Swapping residues in a nanobody against a DUF2147 protein

A tyrosine sits on a strand of this target, a DUF2147 domain-containing protein from Alphaproteobacteria, with hydrophobic neighbors and charged loops nearby. The binder is a nanobody, numbered sequentially along its chain rather than by an antibody scheme. All structures and binding effects here are computed estimates, not measurements.

Target: MRWLTVLLGLSLASAAWAEVDVPRDAACLLVVDGAEVIRGTCKFTPIDRDGSFTISGLNGKYFAYVLVGRPGRAEGFWNGTAYAGKAHYPLGDLYREDACWVNDRASVCAW

Starting nanobody: EVQLVESGGGVVQPGGSLRLSCVASRIIYSIKAMAWYRQTPGNQRDWLATILSRSIKEYADSVKGRFTVSRDNAKNTVYLQMNSLRPEDTALYYCRDLKRDYWGQGTLVTVSS

Computed backbone of the complex, before any changes:
Amino acid sequence: MRWLTVLLGLSLASAAWAEVDVPRDAACLLVVDGAEVIRGTCKFTPIDRDGSFTISGLNGKYFAYVLVGRPGRAEGFWNGTAYAGKAHYPLGDLYREDACWVNDRASVCAW
Amino acid sequence: EVQLVESGGGVVQPGGSLRLSCVASRIIYSIKAMAWYRQTPGNQRDWLATILSRSIKEYADSVKGRFTVSRDNAKNTVYLQMNSLRPEDTALYYCRDLKRDYWGQGTLVTVSS
Repeated sequence: MRWLTVLLGLSLASAAWAEVDVPRDAACLLVVDGAEVIRGTCKFTPIDRDGSFTISGLNGKYFAYVLVGRPGRAEGFWNGTAYAGKAHYPLGDLYREDACWVNDRASVCAW
Repeated sequence: EVQLVESGGGVVQPGGSLRLSCVASRIIYSIKAMAWYRQTPGNQRDWLATILSRSIKEYADSVKGRFTVSRDNAKNTVYLQMNSLRPEDTALYYCRDLKRDYWGQGTLVTVSS
């Protein structure tokens, strides 16, 4: 009696890792200076394996970046004006609170 | 501790080209989210270009179409290719690590006839 173990590469646990630069639907909140500029379904895009990401409203008006420099701390940026294609306007230093990155000016959340 | 080192500045005639490089002082640090700025005497640093990933790049209107930011992950280096240079592009050019808010020392670009 012979056991033939066919090691087909069906161990796809290494496949479909978090894909950087691949957008997916999420629920988002972007609040800046008391204004909710994104709320609801959005595009969420990981941009690094350290938890850095972008969010973009589906209407194309606003988007923001969260750039994680160390655990629990990030720099935020956003486009500042509806339909502006440049996100170099600072939100400042952000702190992690659950699903959100926050400071006294801004909240950037994704679920 | 990480230091950023810019290089590739120099003197060039109008219409010429230069490529600036920015590399981290420690090879084990990955350069990822980076931006380029320039500064003239008596003025604040002006944002020029940002690279967040291979697909996310942004440019100031004053340089769009003339400057291209890129990254070589194998060399841990970010580049600024500057084409069609003008005298008003004369400045000290800095790279910035956006995740850690580190700045380089700058490299001087002079565009003169």

In the starting model, binder L52 rests on target I47, Y65 and L67, binder E58 hydrogen-bonds to target Y65, and binder K32 and K99 face an acidic loop. Every swap is in the binder, and each mutant is built on the current lead, the best design so far.

1. With I28->D + D101->N, predicted binding comes out stronger than for the starting design. Position 28 in CDR1 has no steady contact either way, while N101 in CDR3 now grazes target E75, where losing a negative charge may help. Binder K32 gains a salt bridge to target D50, and binder R100 approaches the like-charged target R70. Binder A33 and S53 lose their contacts with target L67 and D21, respectively. Neither swap can be credited alone, and both enter the current lead.

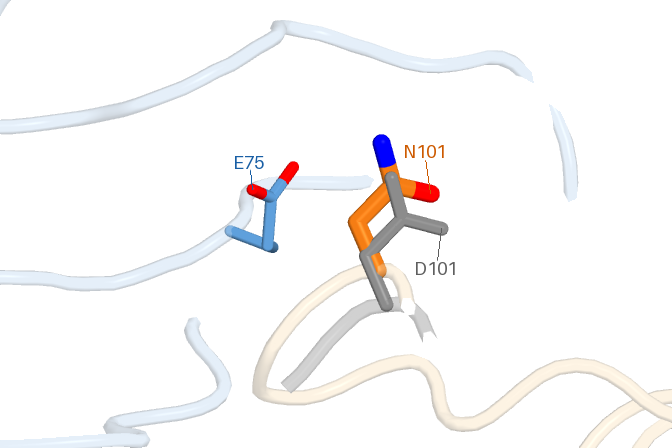
D101->N beside target E75, with the old side chain gray, the new one orange and the target blue. In every panel, a dashed line is a polar contact in that particular model; the discussion ignores those that don't recur across predictions.

2. K32->Y is a predicted loss for binding. The CDR1 lysine forms a salt bridge with target D50, whereas tyrosine finds no steady partner. Binder A33 and S53 recover their earlier contacts, but apparently not enough to replace the charge pair. K32 stays.

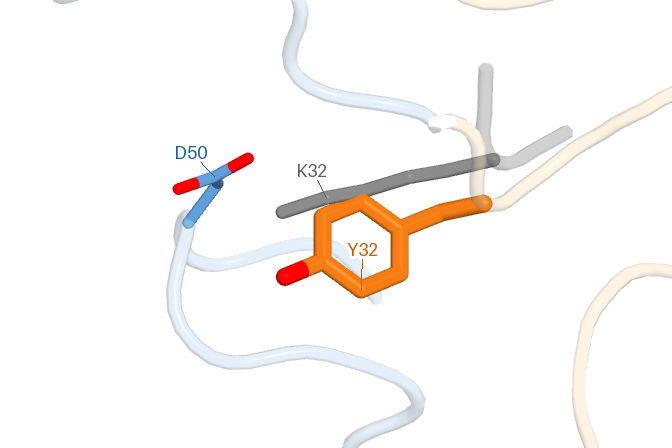
K32->Y near target D50.

3. If E58->W is introduced, the predicted verdict is severe impairment. This CDR2 glutamate lies against target Y65 and K86, hydrogen-bonding to Y65 and the backbone of A87. Tryptophan touches target F63, Y65, K86 and A87 and bonds to the G85 backbone, but gives up the original hydrogen bonds. Binder K32 and K99 also lose contacts. Bulk seems a poor substitute for a well-placed carboxylate, and E58 stays.

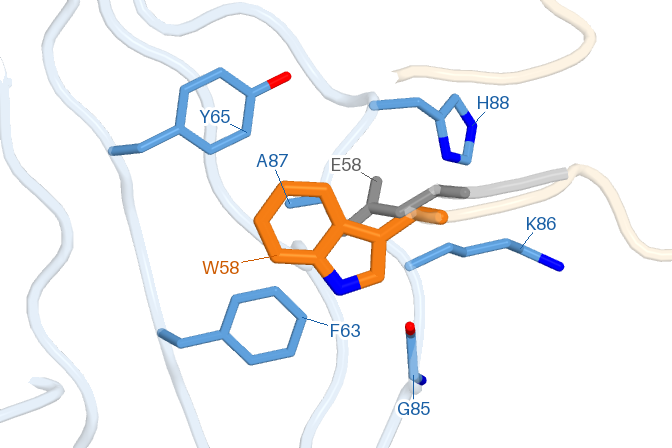
E58->W among target F63, Y65, K86 and A87.

4. The thing to know about L52->F + E58->D is that it greatly weakens the modelled interaction. The model cannot place this mutant reliably, so its contacts are unknown. Both swaps are in CDR2: phenylalanine enlarges the residue on target I47, Y65 and L67, and aspartate shortens the reach toward Y65 and A87. Either could be responsible, and neither is kept.

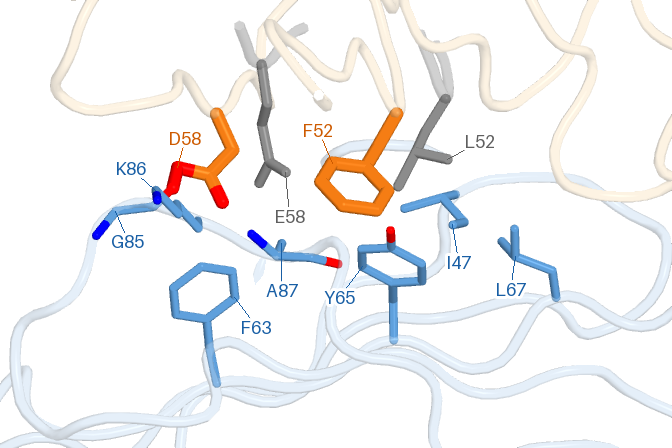
L52->F + E58->D with target I47, Y65, L67 and A87.

5. If Y59->D + K99->V is made, the binder is expected to bind much worse. In CDR2, Y59 only brushes target K86, whereas D59 adds a salt bridge and a backbone hydrogen bond to it. In CDR3, however, K99 pairs with target D48 and D50 and lies along L67, V68 and G69, while valine loses the salt bridges and only skims that strand. Binder L52 also leaves target L67. Losing the lysine is the likelier cause, though it is not tested alone. Both swaps are dropped.

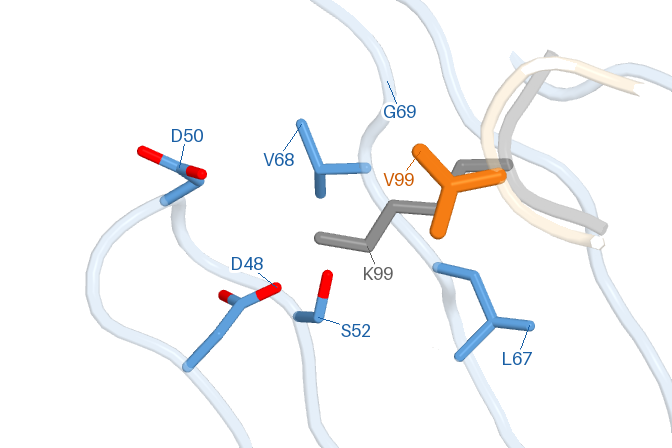
K99->V near target D48, D50, L67, V68 and G69.

6. For L52->F, the predicted outcome is a large loss of affinity. Leucine fits against target I47, Y65 and L67, but phenylalanine yields no dependable pose, perhaps because its rigid ring suits that surface poorly. This swap alone could account for mutant 4, leaving the effect of E58->D unresolved. L52 stays.

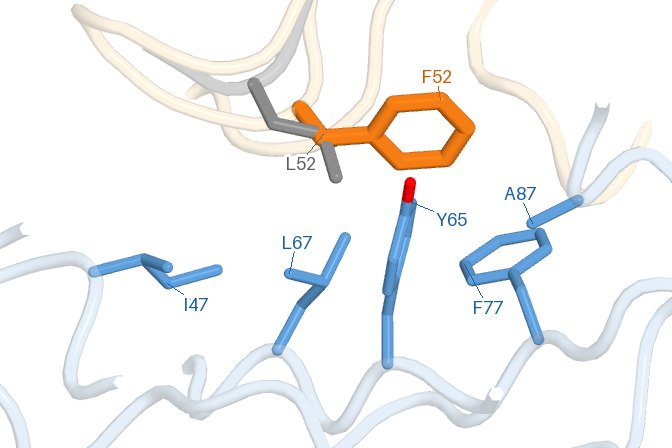
L52->F beside target I47, Y65 and L67.

7. With L52->I + R96->L, computed binding comes out far weaker than for the current lead. R96 in CDR3 has only slight contact with target F77, and the mutant has no trustworthy pose. Isoleucine branches closer to the backbone than leucine, so position 52 may demand a particular shape, but the second swap prevents a firm conclusion. Neither is kept.

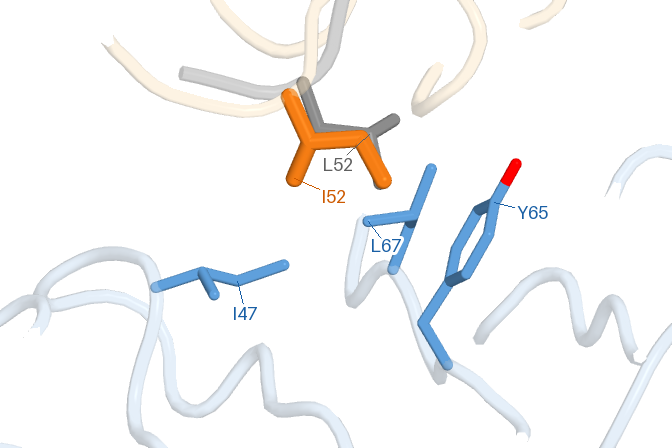
L52->I beside target I47, Y65 and L67.

8. D28->T + K32->Y is a loss for binding in the prediction. Position 28 remains without a steady partner, and Y32 again forfeits the salt bridge to target D50. Binder K99 also loses its hydrogen bond to the backbone of target V68. The result echoes mutant 2, with no evident rescue by threonine, and the current lead stands.

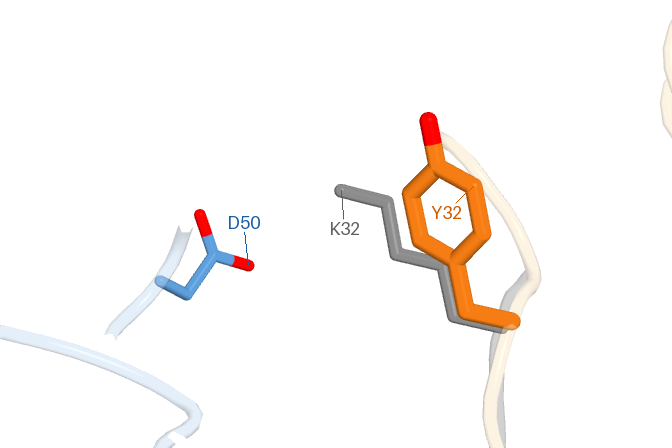
K32->Y near target D50.

9. If I31->L + S53->N is introduced, the computed verdict is improvement. Position 31 in CDR1 makes no steady contact before or after. In CDR2, S53 hardly reaches target D21, whereas the longer asparagine hydrogen-bonds to D21 and to the backbone of target I47. That is a plausible source of the gain, although the swaps are not separated. Both join the current lead.

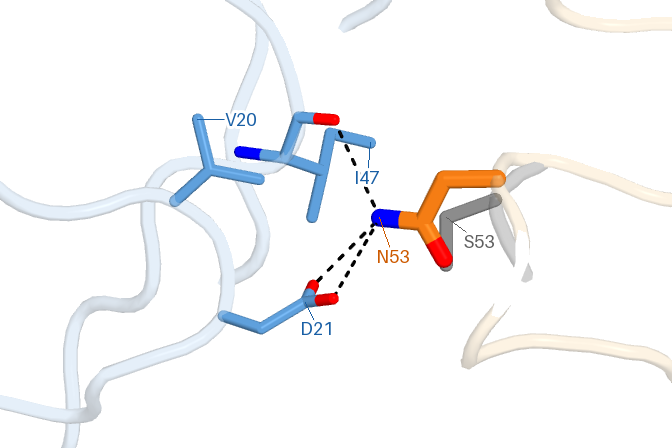
S53->N with target V20, D21 and I47.

10. The thing to know about K57->I is that it strengthens the predicted interaction. Neither side chain at this CDR2 position steadily touches the target, so the contacts do not explain the gain. Isoleucine might stabilize the backbone beside binder E58, but that is conjecture. The current lead takes on I57.

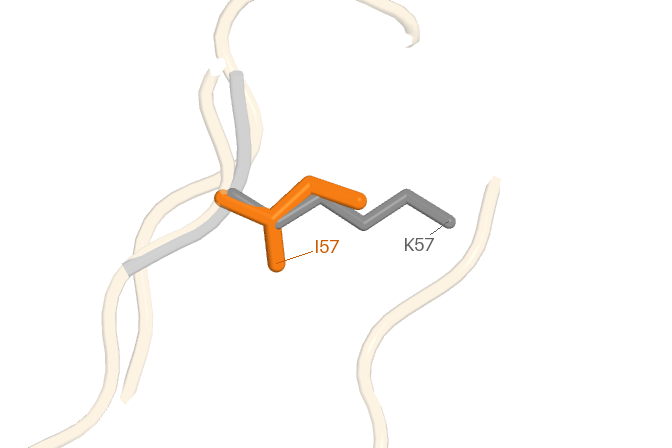
K57->I, with no target residue close enough to draw.

11. If S30->N is made, the binder is expected to bind about equally well. This CDR1 position has no lasting target contact with either small polar residue, which fits the neutral result. S30 stays.

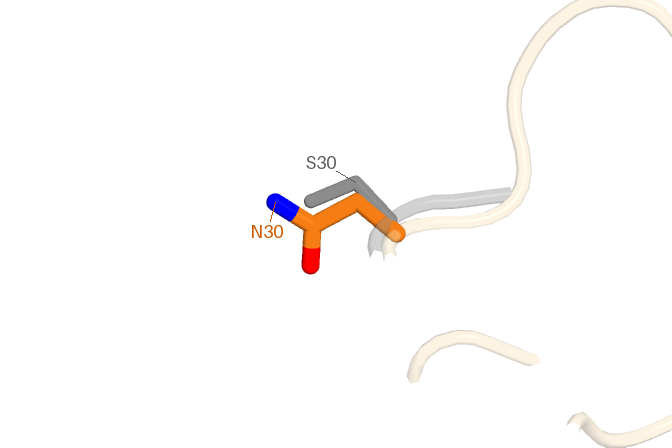
S30->N, with no target residue close enough to draw.

12. For S30->N + S55->R, the predicted outcome is essentially unchanged affinity. N30 still finds no partner. In CDR2, arginine reaches target D21, which S55 does not, and forms a salt bridge, while binder K99 loses contact with target G69. An exposed charge pair may barely repay the cost of displacing water. Neither swap is kept.

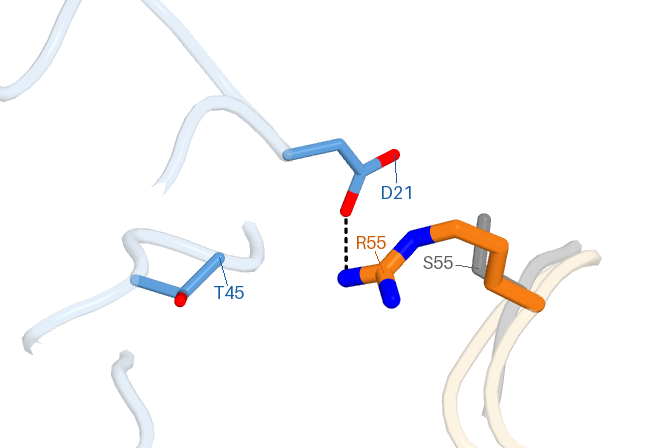
S55->R near target D21 and T45.

13. With I56->Y + Y59->P, modelled binding comes out far weaker than for the current lead. In CDR2, I56 rests on target Y65, but Y56 has no steady contact. Y59 now makes a backbone hydrogen bond to target K86, which proline, lacking an amide hydrogen, does not keep. Binder E58 loses its hold on target Y65 and A87, even as binder I57 meets target F63 and A87. The pair seems to shift this stretch of CDR2, and both swaps are dropped.

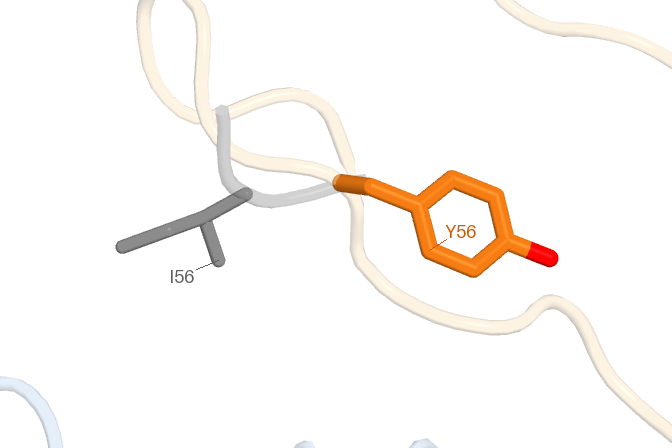
I56->Y with the old binder laid onto the new pose and no target residue close enough to draw.

14. K32->R + N53->S is a predicted loss for binding. K32 only grazes target D50 in the current lead, and arginine makes no steady contact despite keeping the charge. Serine gives up the hydrogen bond to target D21. This agrees with asparagine helping in mutant 9, but again does not isolate it. K32 and N53 stay.

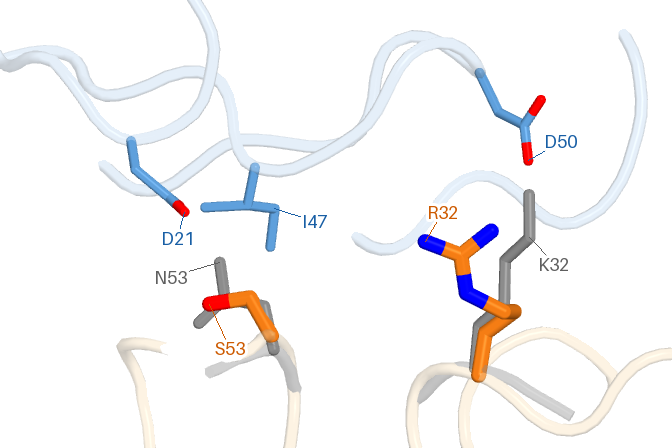
K32->R + N53->S near target D21, I47 and D50.

15. If I56->F + R96->Q is introduced, the expected verdict is impairment. Phenylalanine still touches target Y65, while glutamine loses the arginine's faint contact with target F77. Binder E58 no longer packs against Y65, and binder R100 trades its hydrogen bond to the backbone of target G69 for simple contact. The ring may crowd E58, though either swap could be at fault. Neither is kept.

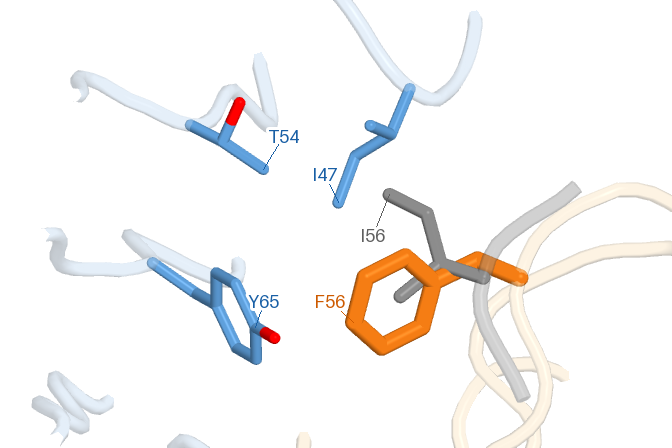
I56->F near target I47, T54 and Y65.

16. The thing to know about E58->L is that it sharply weakens the computed interaction. Leucine's side chain cannot reproduce glutamate's hydrogen bonds to target Y65 and A87, and the model finds no reliable pose. Together with mutant 3, this suggests that the position needs hydrogen-bond acceptors more than hydrophobic surface. E58 stays.

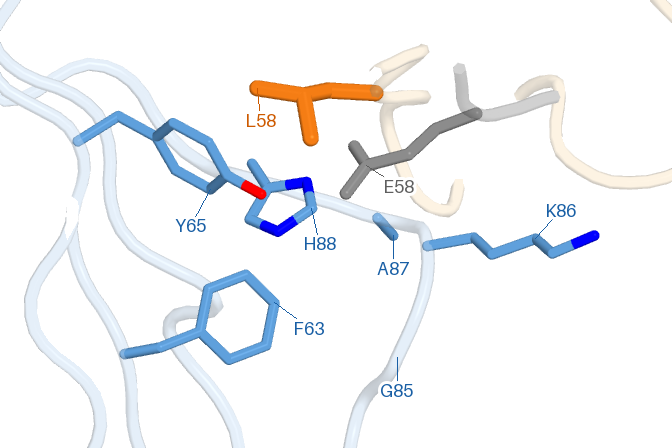
E58->L among target F63, Y65, K86 and A87.

The best design overall is mutant 10, carrying I28->D + I31->L + S53->N + K57->I + D101->N. It is predicted to bind far better than the starting nanobody, with a confidently modelled interface.

Final nanobody: EVQLVESGGGVVQPGGSLRLSCVASRIDYSLKAMAWYRQTPGNQRDWLATILNRSIIEYADSVKGRFTVSRDNAKNTVYLQMNSLRPEDTALYYCRDLKRNYWGQGTLVTVSS

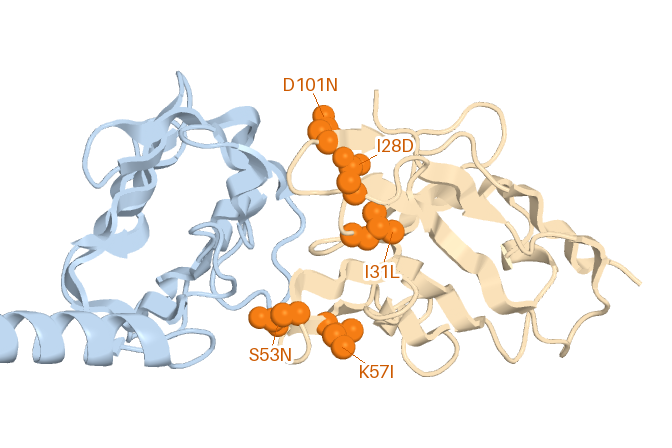
The final complex, with the target pale blue, the binder pale orange and the side chains that differ from the start as orange spheres.

The predictions favor a binder that surrounds target Y65 with leucine at 52, also covering target I47 and L67, and glutamate at 58, bonding to Y65 and the backbone of target A87. With less certainty, they favor isoleucine at 56 and an intact backbone hydrogen bond from 59 to target K86. Lysines at binder 99 and 32 suit the acidic loop bearing target D48 and D50, and asparagine at 53 suits target D21. Isoleucine at 57 is preferred for reasons the contacts do not reveal.

Binder W47 against target K86 and H88, binder D61 paired with K86, and binder L98 against target L67 and F77 also carry the modelled interface, but are untested. The predictions argue against aromatic swaps at binder 32, 52 and 58 and against leucine at 58, and they suggest caution with rings at 56, proline at 59 or loss of the charge at 99.